Substitutions in a minibinder against an archaeal ACT domain-containing protein

The target is an ACT domain-containing protein from Archaea.

Target sequence: MKQVTVIVADEVGKLADVSFILGKSKINIDSISVGKVGDKSIINLMVKNEERASSVLEANGYQCLKSDVLVVRLFNQPGELAKLTKLLSDNKVSVESATVVTQGPKYSLYSMKVDKHSKAEKVLGNYLRIED

Starting binder sequence: SHNSRPLTDKEVEHIVAIVAKRAGMTKESKEVFRQLLKKIGIKYAGLAIYLVEAVDAGDIPNARNTLAQLKEIFKDDKEVQRKAQELFDLLVAQ

Computed backbone of the complex, before any changes:
């Protein structure tokens, strides 16, 4: 199973639309869960066929973050990204890029590419949890 | 225990209106769906919506898997489990 993350406006109509597209297209899913950051809903999908799921959603105008990036939650405090980068560096994981995906009042989500994806997942722990 | 924000009545009715129209739900299946949404909240509403849409698409294997996931998530809440099973049974019978 692979994780796909979809970021939409915080409207139940958007959640209903995404769920409909997946069901109508017979996309095999393991789970759907929803979190919130700022004015966005963060839809986490666990799917068997990542490319098919993302292609179907993108064809319907939804942008997807696939399993080749890490989605991390950082508190909105100075130095938090540097602290995360150092944690990864201390574990021999290099951050190749980091981009703000959405901003909330307390924390923000970042999309990160790293050189050692599986190792980074083990190191990051609670940083990968985007809902409580 | 599930850390899922309850849906407001307005949010529930919005979801039911959209989904029931697309899936052609009976009055009985709509009411069970409404009650299920009220119990599971926003975090898991997508699974309940997907369950309805998967049955409507004829994808019974995925619908059964989704039903099993809802029951596992809410293994401590027999009423949610019964509502989810009831919804599935009503939808399949349509």
């Amino acid at each position: 199973m692979k994780q796909v993350t979809v970021i939409v406006a915080d409207e139940v109509g958007k959640l209903a639309d995404v769920s409909f597209i997946l069901g109508k297209s017979k996309i095999n899913i393991d789970s759907i869960s929803v979190g919130k950051v700022g004015d966005k809903s963060i839809i986490n999908l666990m799917v068997k066929n990542e490319e098919r799921a993302s292609s179907v959603l993108e064809a319907n105008g939804y942008q997807c973050l696939k399993s080749d990036v890490l989605v991390v939650r950082l508190f909105n405090q100075p130095g938090e990204l540097a602290k995360l980068t150092k944690l990864l560096s201390d574990n021999k994981v290099s951050v190749e890029s980091a981009t703000v995906v959405t901003q909330g009042p307390k924390y923000s989500l970042y999309s990160m590419k790293v050189d050692k994806h599986s190792k980074a997942e083990k190191v990051l722990g609670n940083y990968l949890r985007i809902e409580d | 225990s599930h850390n899922s924000r309850p849906l407001t009545d307005k949010e529930v009715e919005h979801i039911v209106a959209i989904v029931a129209k697309r899936a052609g739900m009976t009055k009985e299946s709509k009411e069970v769906f409404r009650q299920l949404l009220k119990k599971i909240g926003i975090k898991y509403a997508g699974l309940a919506i997907y369950l309805v849409e998967a049955v409507d698409a004829g994808d019974i294997p995925n619908a059964r898997n989704t039903l099993a996931q809802l029951k596992e998530i809410f293994k401590d809440d027999k009423e949610v489990q019964r509502k989810a099973q009831e919804l599935f049974d009503l939808l399949v019978a349509q």

All structures and binding effects described here are computed predictions, not measurements.

1. The first design carries Y50W+N62L. In the starting binder, the initial reference, Tyr50 of helix 3 lies against target Leu22, Gly23 and Ile29 and hydrogen-bonds to the Ile27 backbone, while Asn62 of helix 4 hydrogen-bonds to target Asn28. Calculations indicate that the pair strongly disfavors complex formation. No reliable binding arrangement emerges. Disrupted hydrogen bonding is a plausible cause, but the two substitutions cannot be separated.

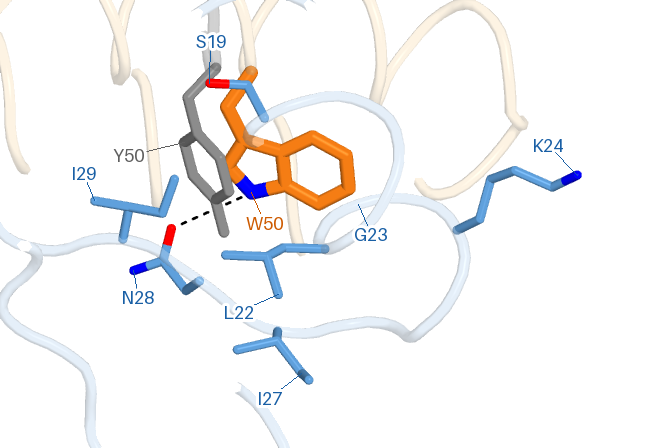
Y50W near target Leu22, Gly23, Ile27 and Ile29, with the old side chain gray, the new one orange and target residues blue. Each close-up shows one of several predicted models, with close polar atoms joined by dashes; the text counts only contacts that most of the models share.

2. A57V enlarges a helix 3 alanine that only grazes target Gly23, Lys24 and Lys26. With it, the modelled complex appears more stable than the reference. Valine rests against Lys26, probably using the hydrocarbon part of the lysine as a nonpolar surface, although binder Arg22 and Gly46 lose hydrogen bonds. This design becomes the reference.

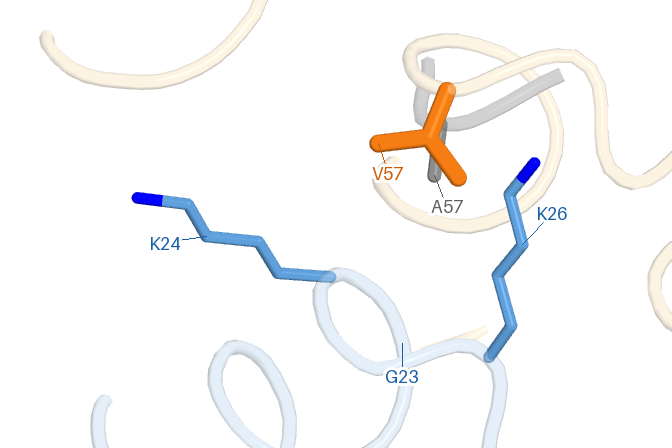
A57V with target Gly23, Lys24 and Lys26.

3. R22L replaces a helix 1 arginine that forms a salt bridge with target Asp17 and leans on Phe20. In predicted binding, variant and reference tie. Leucine keeps the Phe20 contact, and binder Lys43 gains a salt bridge with target Glu131. The Asp17 pairing seems dispensable, or its loss is offset. The substitution is not kept.

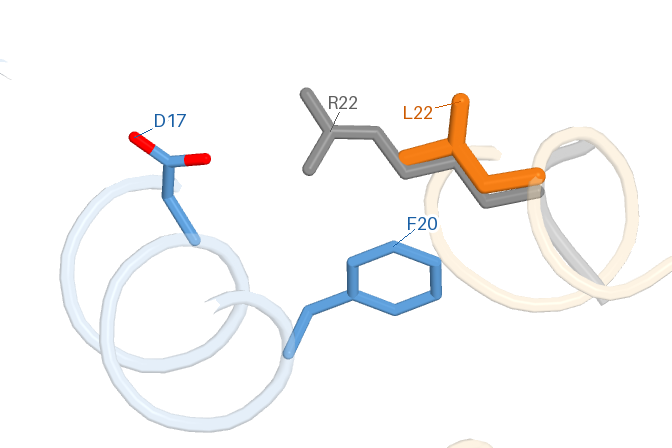
R22L with target Asp17 and Phe20.

4. D59L alters the loop after helix 3, where Asp59 lies against target Lys26. Predicted affinity falls sharply. Leucine still reaches Lys26, but binder Lys43 loses its backbone hydrogen bond to target Val34. A negative charge probably suits the neighboring lysine better than a hydrocarbon does. The reference stands.

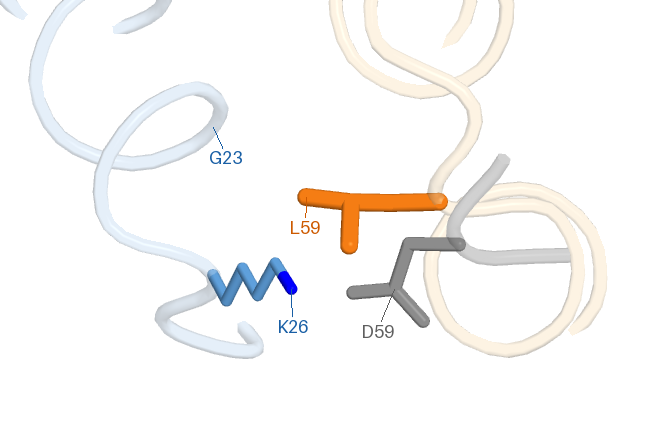
D59L with target Gly23 and Lys26.

5. G46F adds an aromatic ring in helix 3, where glycine makes only glancing contact with target Leu15, Ser19 and Ile32. Calculations indicate that it disfavors complex formation. The ring reaches target Val18, Leu22, Ile29, Ile32, Ile43 and Leu45, yet binder Lys43, Leu47 and Tyr50 each lose an interaction. Its bulk may unseat the helix despite the added hydrophobic contact. Glycine stays.

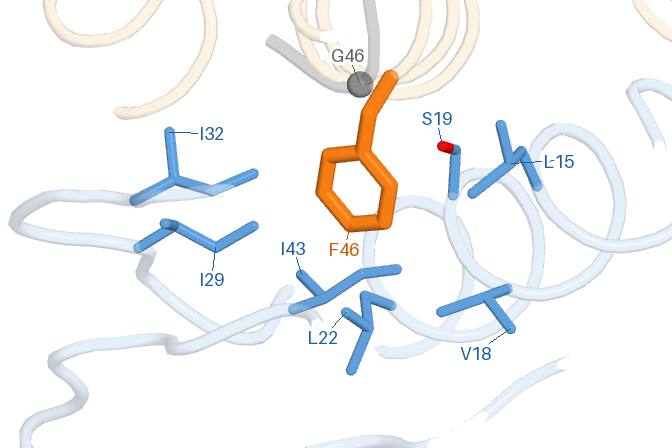
G46F with target Val18, Ser19, Leu22, Ile29, Ile32 and Ile43.

6. Y50I replaces the tyrosine that touches target Leu22, Gly23, Ile29 and Ile32 and hydrogen-bonds to the Ile27 backbone. The modelled complex appears far less stable than the reference. Isoleucine meets Ser19 and Ile29, but its side chain cannot form hydrogen bonds. This suggests that the site needs a well-placed polar group, and the substitution is dropped.

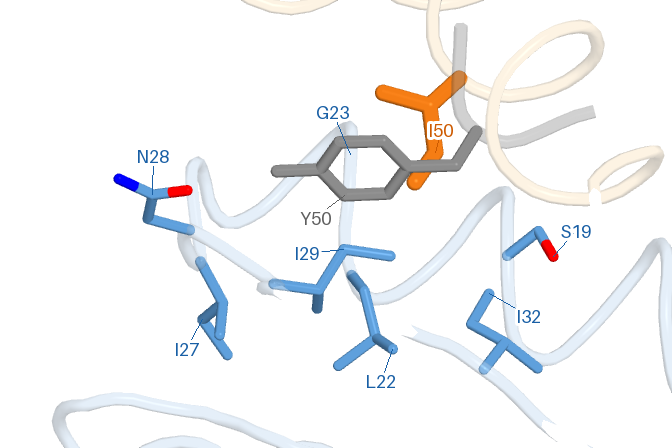
Y50I with target Ser19, Leu22, Gly23, Ile27 and Ile29.

7. V19W+R22L changes helix 1 at Val19, which has no persistent target contact, and Arg22, which meets target Asp17 and Phe20. In predicted binding, the reference has a large advantage. The variant finds no dependable placement on the target. Because R22L alone is neutral, suspicion falls on tryptophan, alone or in combination, perhaps through crowding within the binder. Neither is kept.

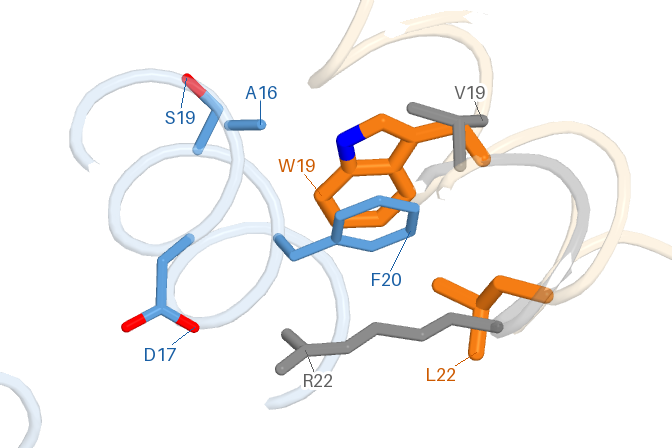
V19W+R22L laid onto the earlier design's pose, with target Ala16, Asp17, Ser19 and Phe20.

8. E11H+V19L also lies in helix 1, where binder Glu11 touches target Val12 and binder Val19 makes no lasting contact. Predicted affinity drops steeply. Histidine keeps the Val12 contact, leucine stays clear of the target, and binder Arg5 approaches the like-charged target Lys36. That repulsion may contribute, but the contacts neither explain so large a loss nor single out a substitution. The reference is unchanged.

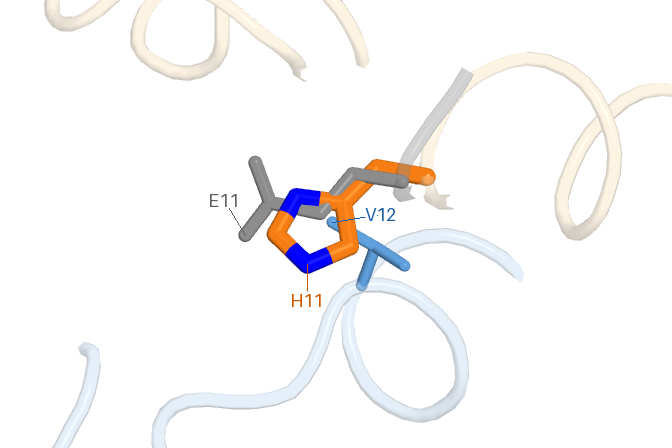
E11H with target Val12.

9. E53I replaces a helix 3 glutamate lying across target Phe20, Gly23 and Lys24. Calculations indicate that it is neutral toward complex formation. Isoleucine covers the same residues, so the carboxylate apparently offers no net benefit here. The substitution is set aside.

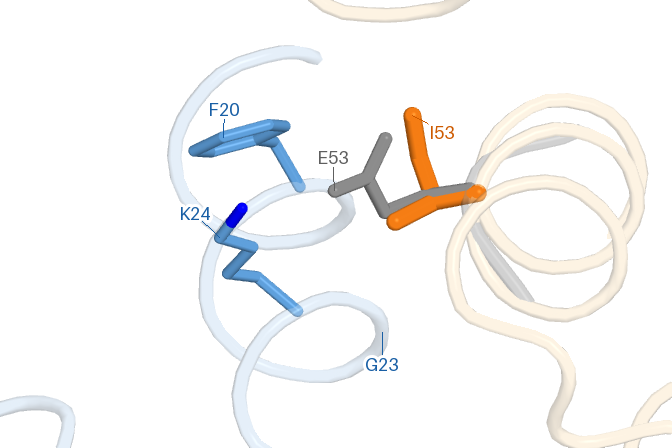
E53I with target Phe20, Gly23 and Lys24.

10. E53G+N65K removes that same glutamate side chain and replaces Asn65 of helix 4, which hydrogen-bonds to the target Ile29 backbone. The modelled complex appears more stable than the reference. Gly53 scarcely meets the target, Lys65 hydrogen-bonds to target Asn28, and helix 1 gains contacts with target Gly13 and Ala16, while binder Lys43 and Leu47 lose some along the target strand. The binder may settle differently with less bulk at position 53, though neither substitution can be credited alone. Both join A57V in the new reference.

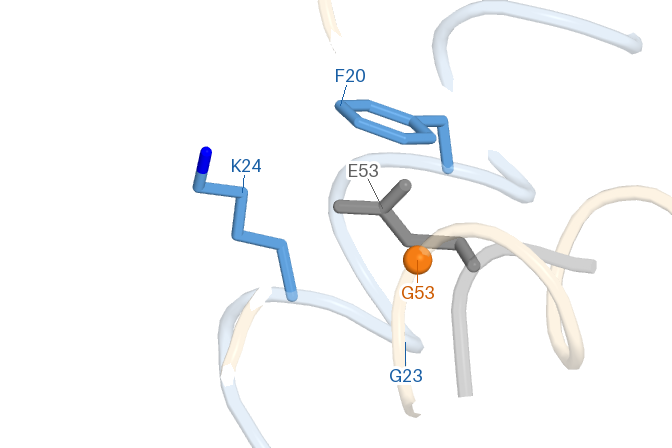
E53G with target Phe20, Gly23 and Lys24.

11. A54I enlarges a helix 3 alanine at the fringe of target Gly23 and Lys24. Predicted binding is level with the reference. Isoleucine reaches Gly23, but binder Asp59 loses touch with target Lys26, possibly an even exchange. Alanine is retained.

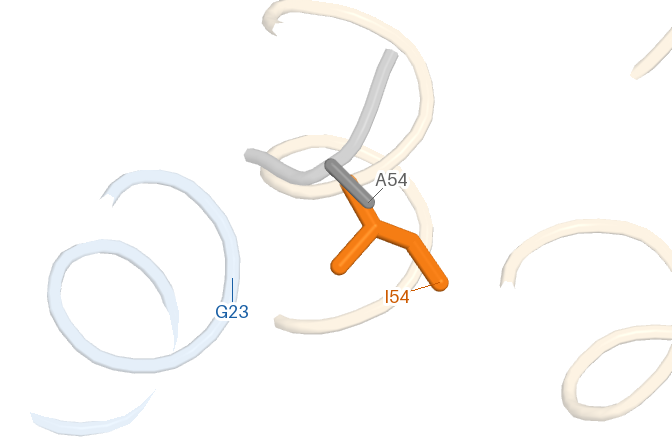
A54I with target Gly23.

12. D59E lengthens the acidic loop residue beside target Lys26. Predicted affinity holds steady. Glutamate preserves the contact, and binder Lys65 gains a salt bridge with target Asp30. Set against the leucine result, this suggests that charge or polarity matters more here than length. Aspartate stays.

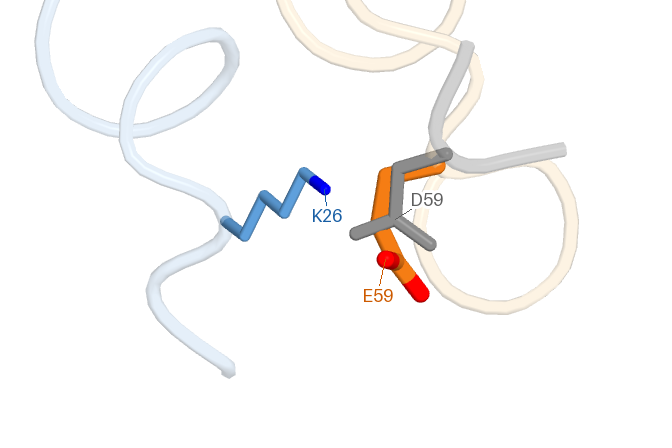
D59E with target Lys26.

13. H2N changes a histidine in the N-terminal loop that has no regular partner on the target. Calculations indicate no appreciable effect on complex formation. Asparagine is equally detached, as expected of a position outside the interface, and is not adopted.

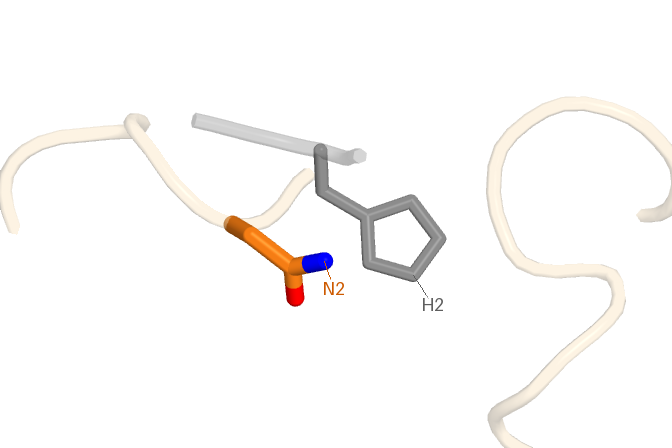
H2N, with no target residue close enough to be drawn.

14. V52I extends a helix 3 valine that just brushes target Phe20. The modelled complex appears as stable as the reference. Isoleucine makes similarly marginal contact, so the extra carbon probably buries little surface. Valine remains.

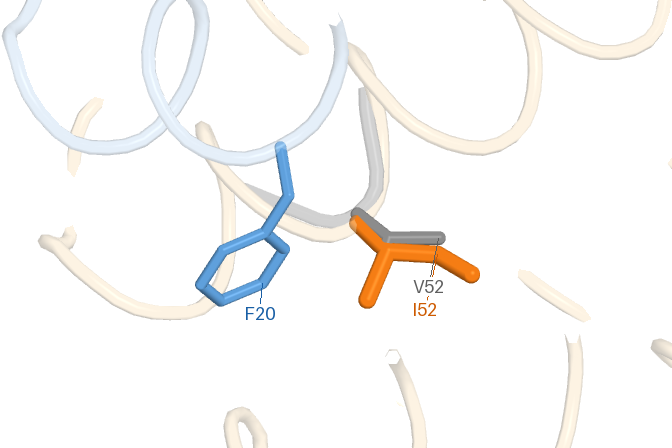
V52I with target Phe20.

15. D56N removes the charge from a helix 3 aspartate that touches target Phe20 and forms a salt bridge with Lys24. In predicted binding, neither design has the advantage. Asparagine keeps the Phe20 contact and hydrogen-bonds to Lys24, so a neutral polar partner seems sufficient. The reference keeps aspartate.

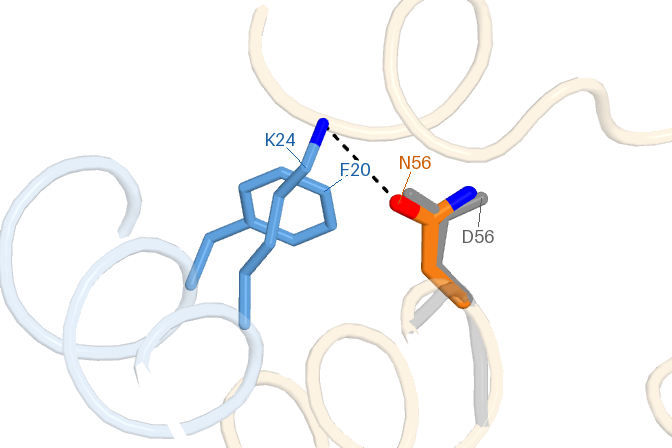
D56N with target Phe20 and Lys24.

16. G53W places a large ring where glycine only skims target Phe20, Gly23 and Lys24. Predicted affinity falls markedly. Tryptophan presses against Ser19, Phe20 and Gly23, while helix 1 loses the Gly13 and Ala16 contacts gained in design 10. The ring probably acts as a wedge, in a space that accepts glutamate or isoleucine but may be best left open. Glycine is retained.

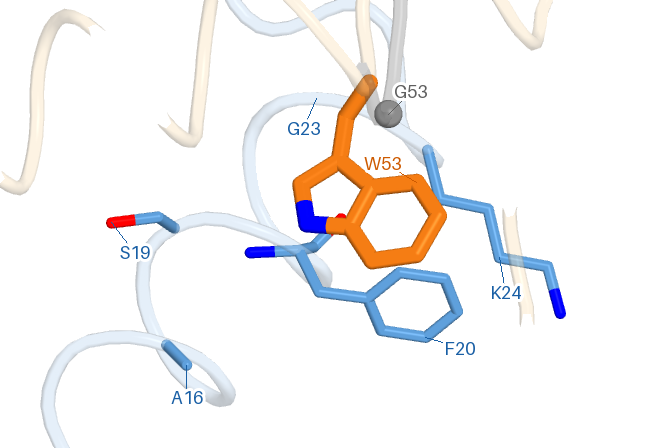
G53W with target Ser19, Phe20, Gly23 and Lys24.

17. K65Q replaces the helix 4 lysine that hydrogen-bonds to target Asn28. Calculations indicate that it is neutral toward complex formation. Glutamine finds no lasting partner, so that bond seems to contribute little. This hints that E53G matters more in design 10, without establishing it. Lysine stays.

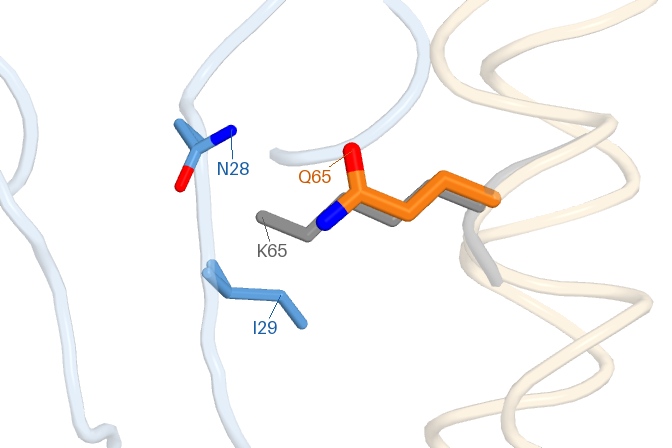
K65Q with target Asn28 and Ile29.

18. A54Q puts a longer, polar side chain at the alanine bordering target Gly23 and Lys24. The modelled complex appears about as stable as the reference. Like isoleucine, glutamine reaches Gly23 without net benefit, suggesting a permissive edge position. It is not carried forward.

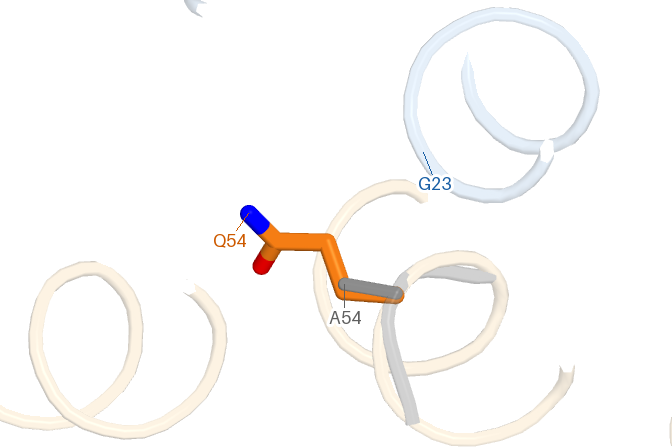
A54Q with target Gly23.

19. Y50N shortens the helix 3 residue that lies against target Leu22, Gly23 and Ile29 and hydrogen-bonds to the Ile27 backbone. In predicted binding, the advantage goes to the variant. Asparagine retains contact with Ile29 and hydrogen-bonds to the backbones of Ser19, Ile27 and Ile29, while binder Arg5 gains a salt bridge with target Glu11. A compact amide, both donor and acceptor, probably satisfies this backbone better than tyrosine, whereas isoleucine has no polar group and tryptophan, tried only with N62L, is much bulkier. This design becomes the reference.

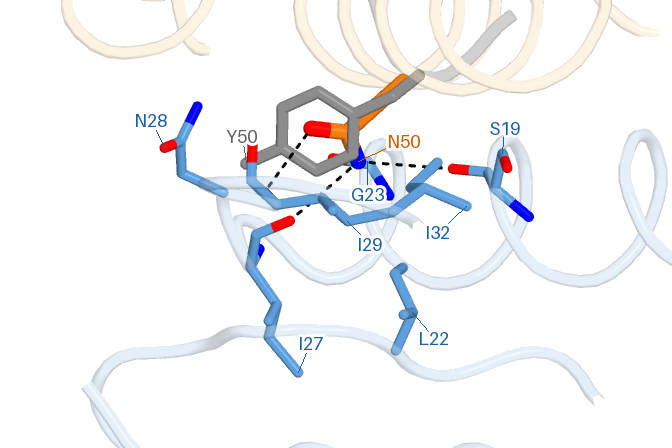
Y50N with target Ser19, Ile27, Asn28 and Ile29.

The best design overall carries Y50N+E53G+A57V+N65K. It is predicted to bind far better than the starting binder, with a confidently modelled interface.

Final binder sequence: SHNSRPLTDKEVEHIVAIVAKRAGMTKESKEVFRQLLKKIGIKYAGLAINLVGAVDVGDIPNARKTLAQLKEIFKDDKEVQRKAQELFDLLVAQ

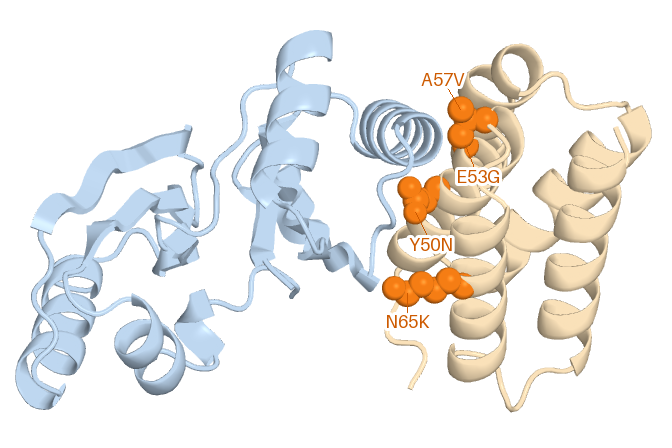
The final complex, with the target pale blue, the binder pale orange and side chains that differ from the start as orange spheres.

For this target, the predictions favor a closely seated helix 3. At binder position 50 they favor a compact amide that engages the backbone of target Ser19, Ile27 and Ile29. They also favor glycine at 46 and probably 53, valine at 57 against target Lys24 and Lys26, and an acidic residue at 59 beside Lys26. Nonpolar contacts surround this center in the final model, though most are untested by substitution: binder Ile15 and Ile18 cover target Val12, Gly13 and Ala16 between them, Leu47 meets Ile29 and Ile32, and Ile49 meets Ala16, Ser19 and Phe20.

Binder positions 2, 22, 52, 54, 56 and 65 tolerate the alternatives tried singly, and the salt bridges at 22 and 56 appear replaceable. The predictions disfavor large aromatic rings at 46 and 53, isoleucine at 50 and leucine at 59. Enlarging Val19 also warrants caution, although that evidence comes only from paired substitutions.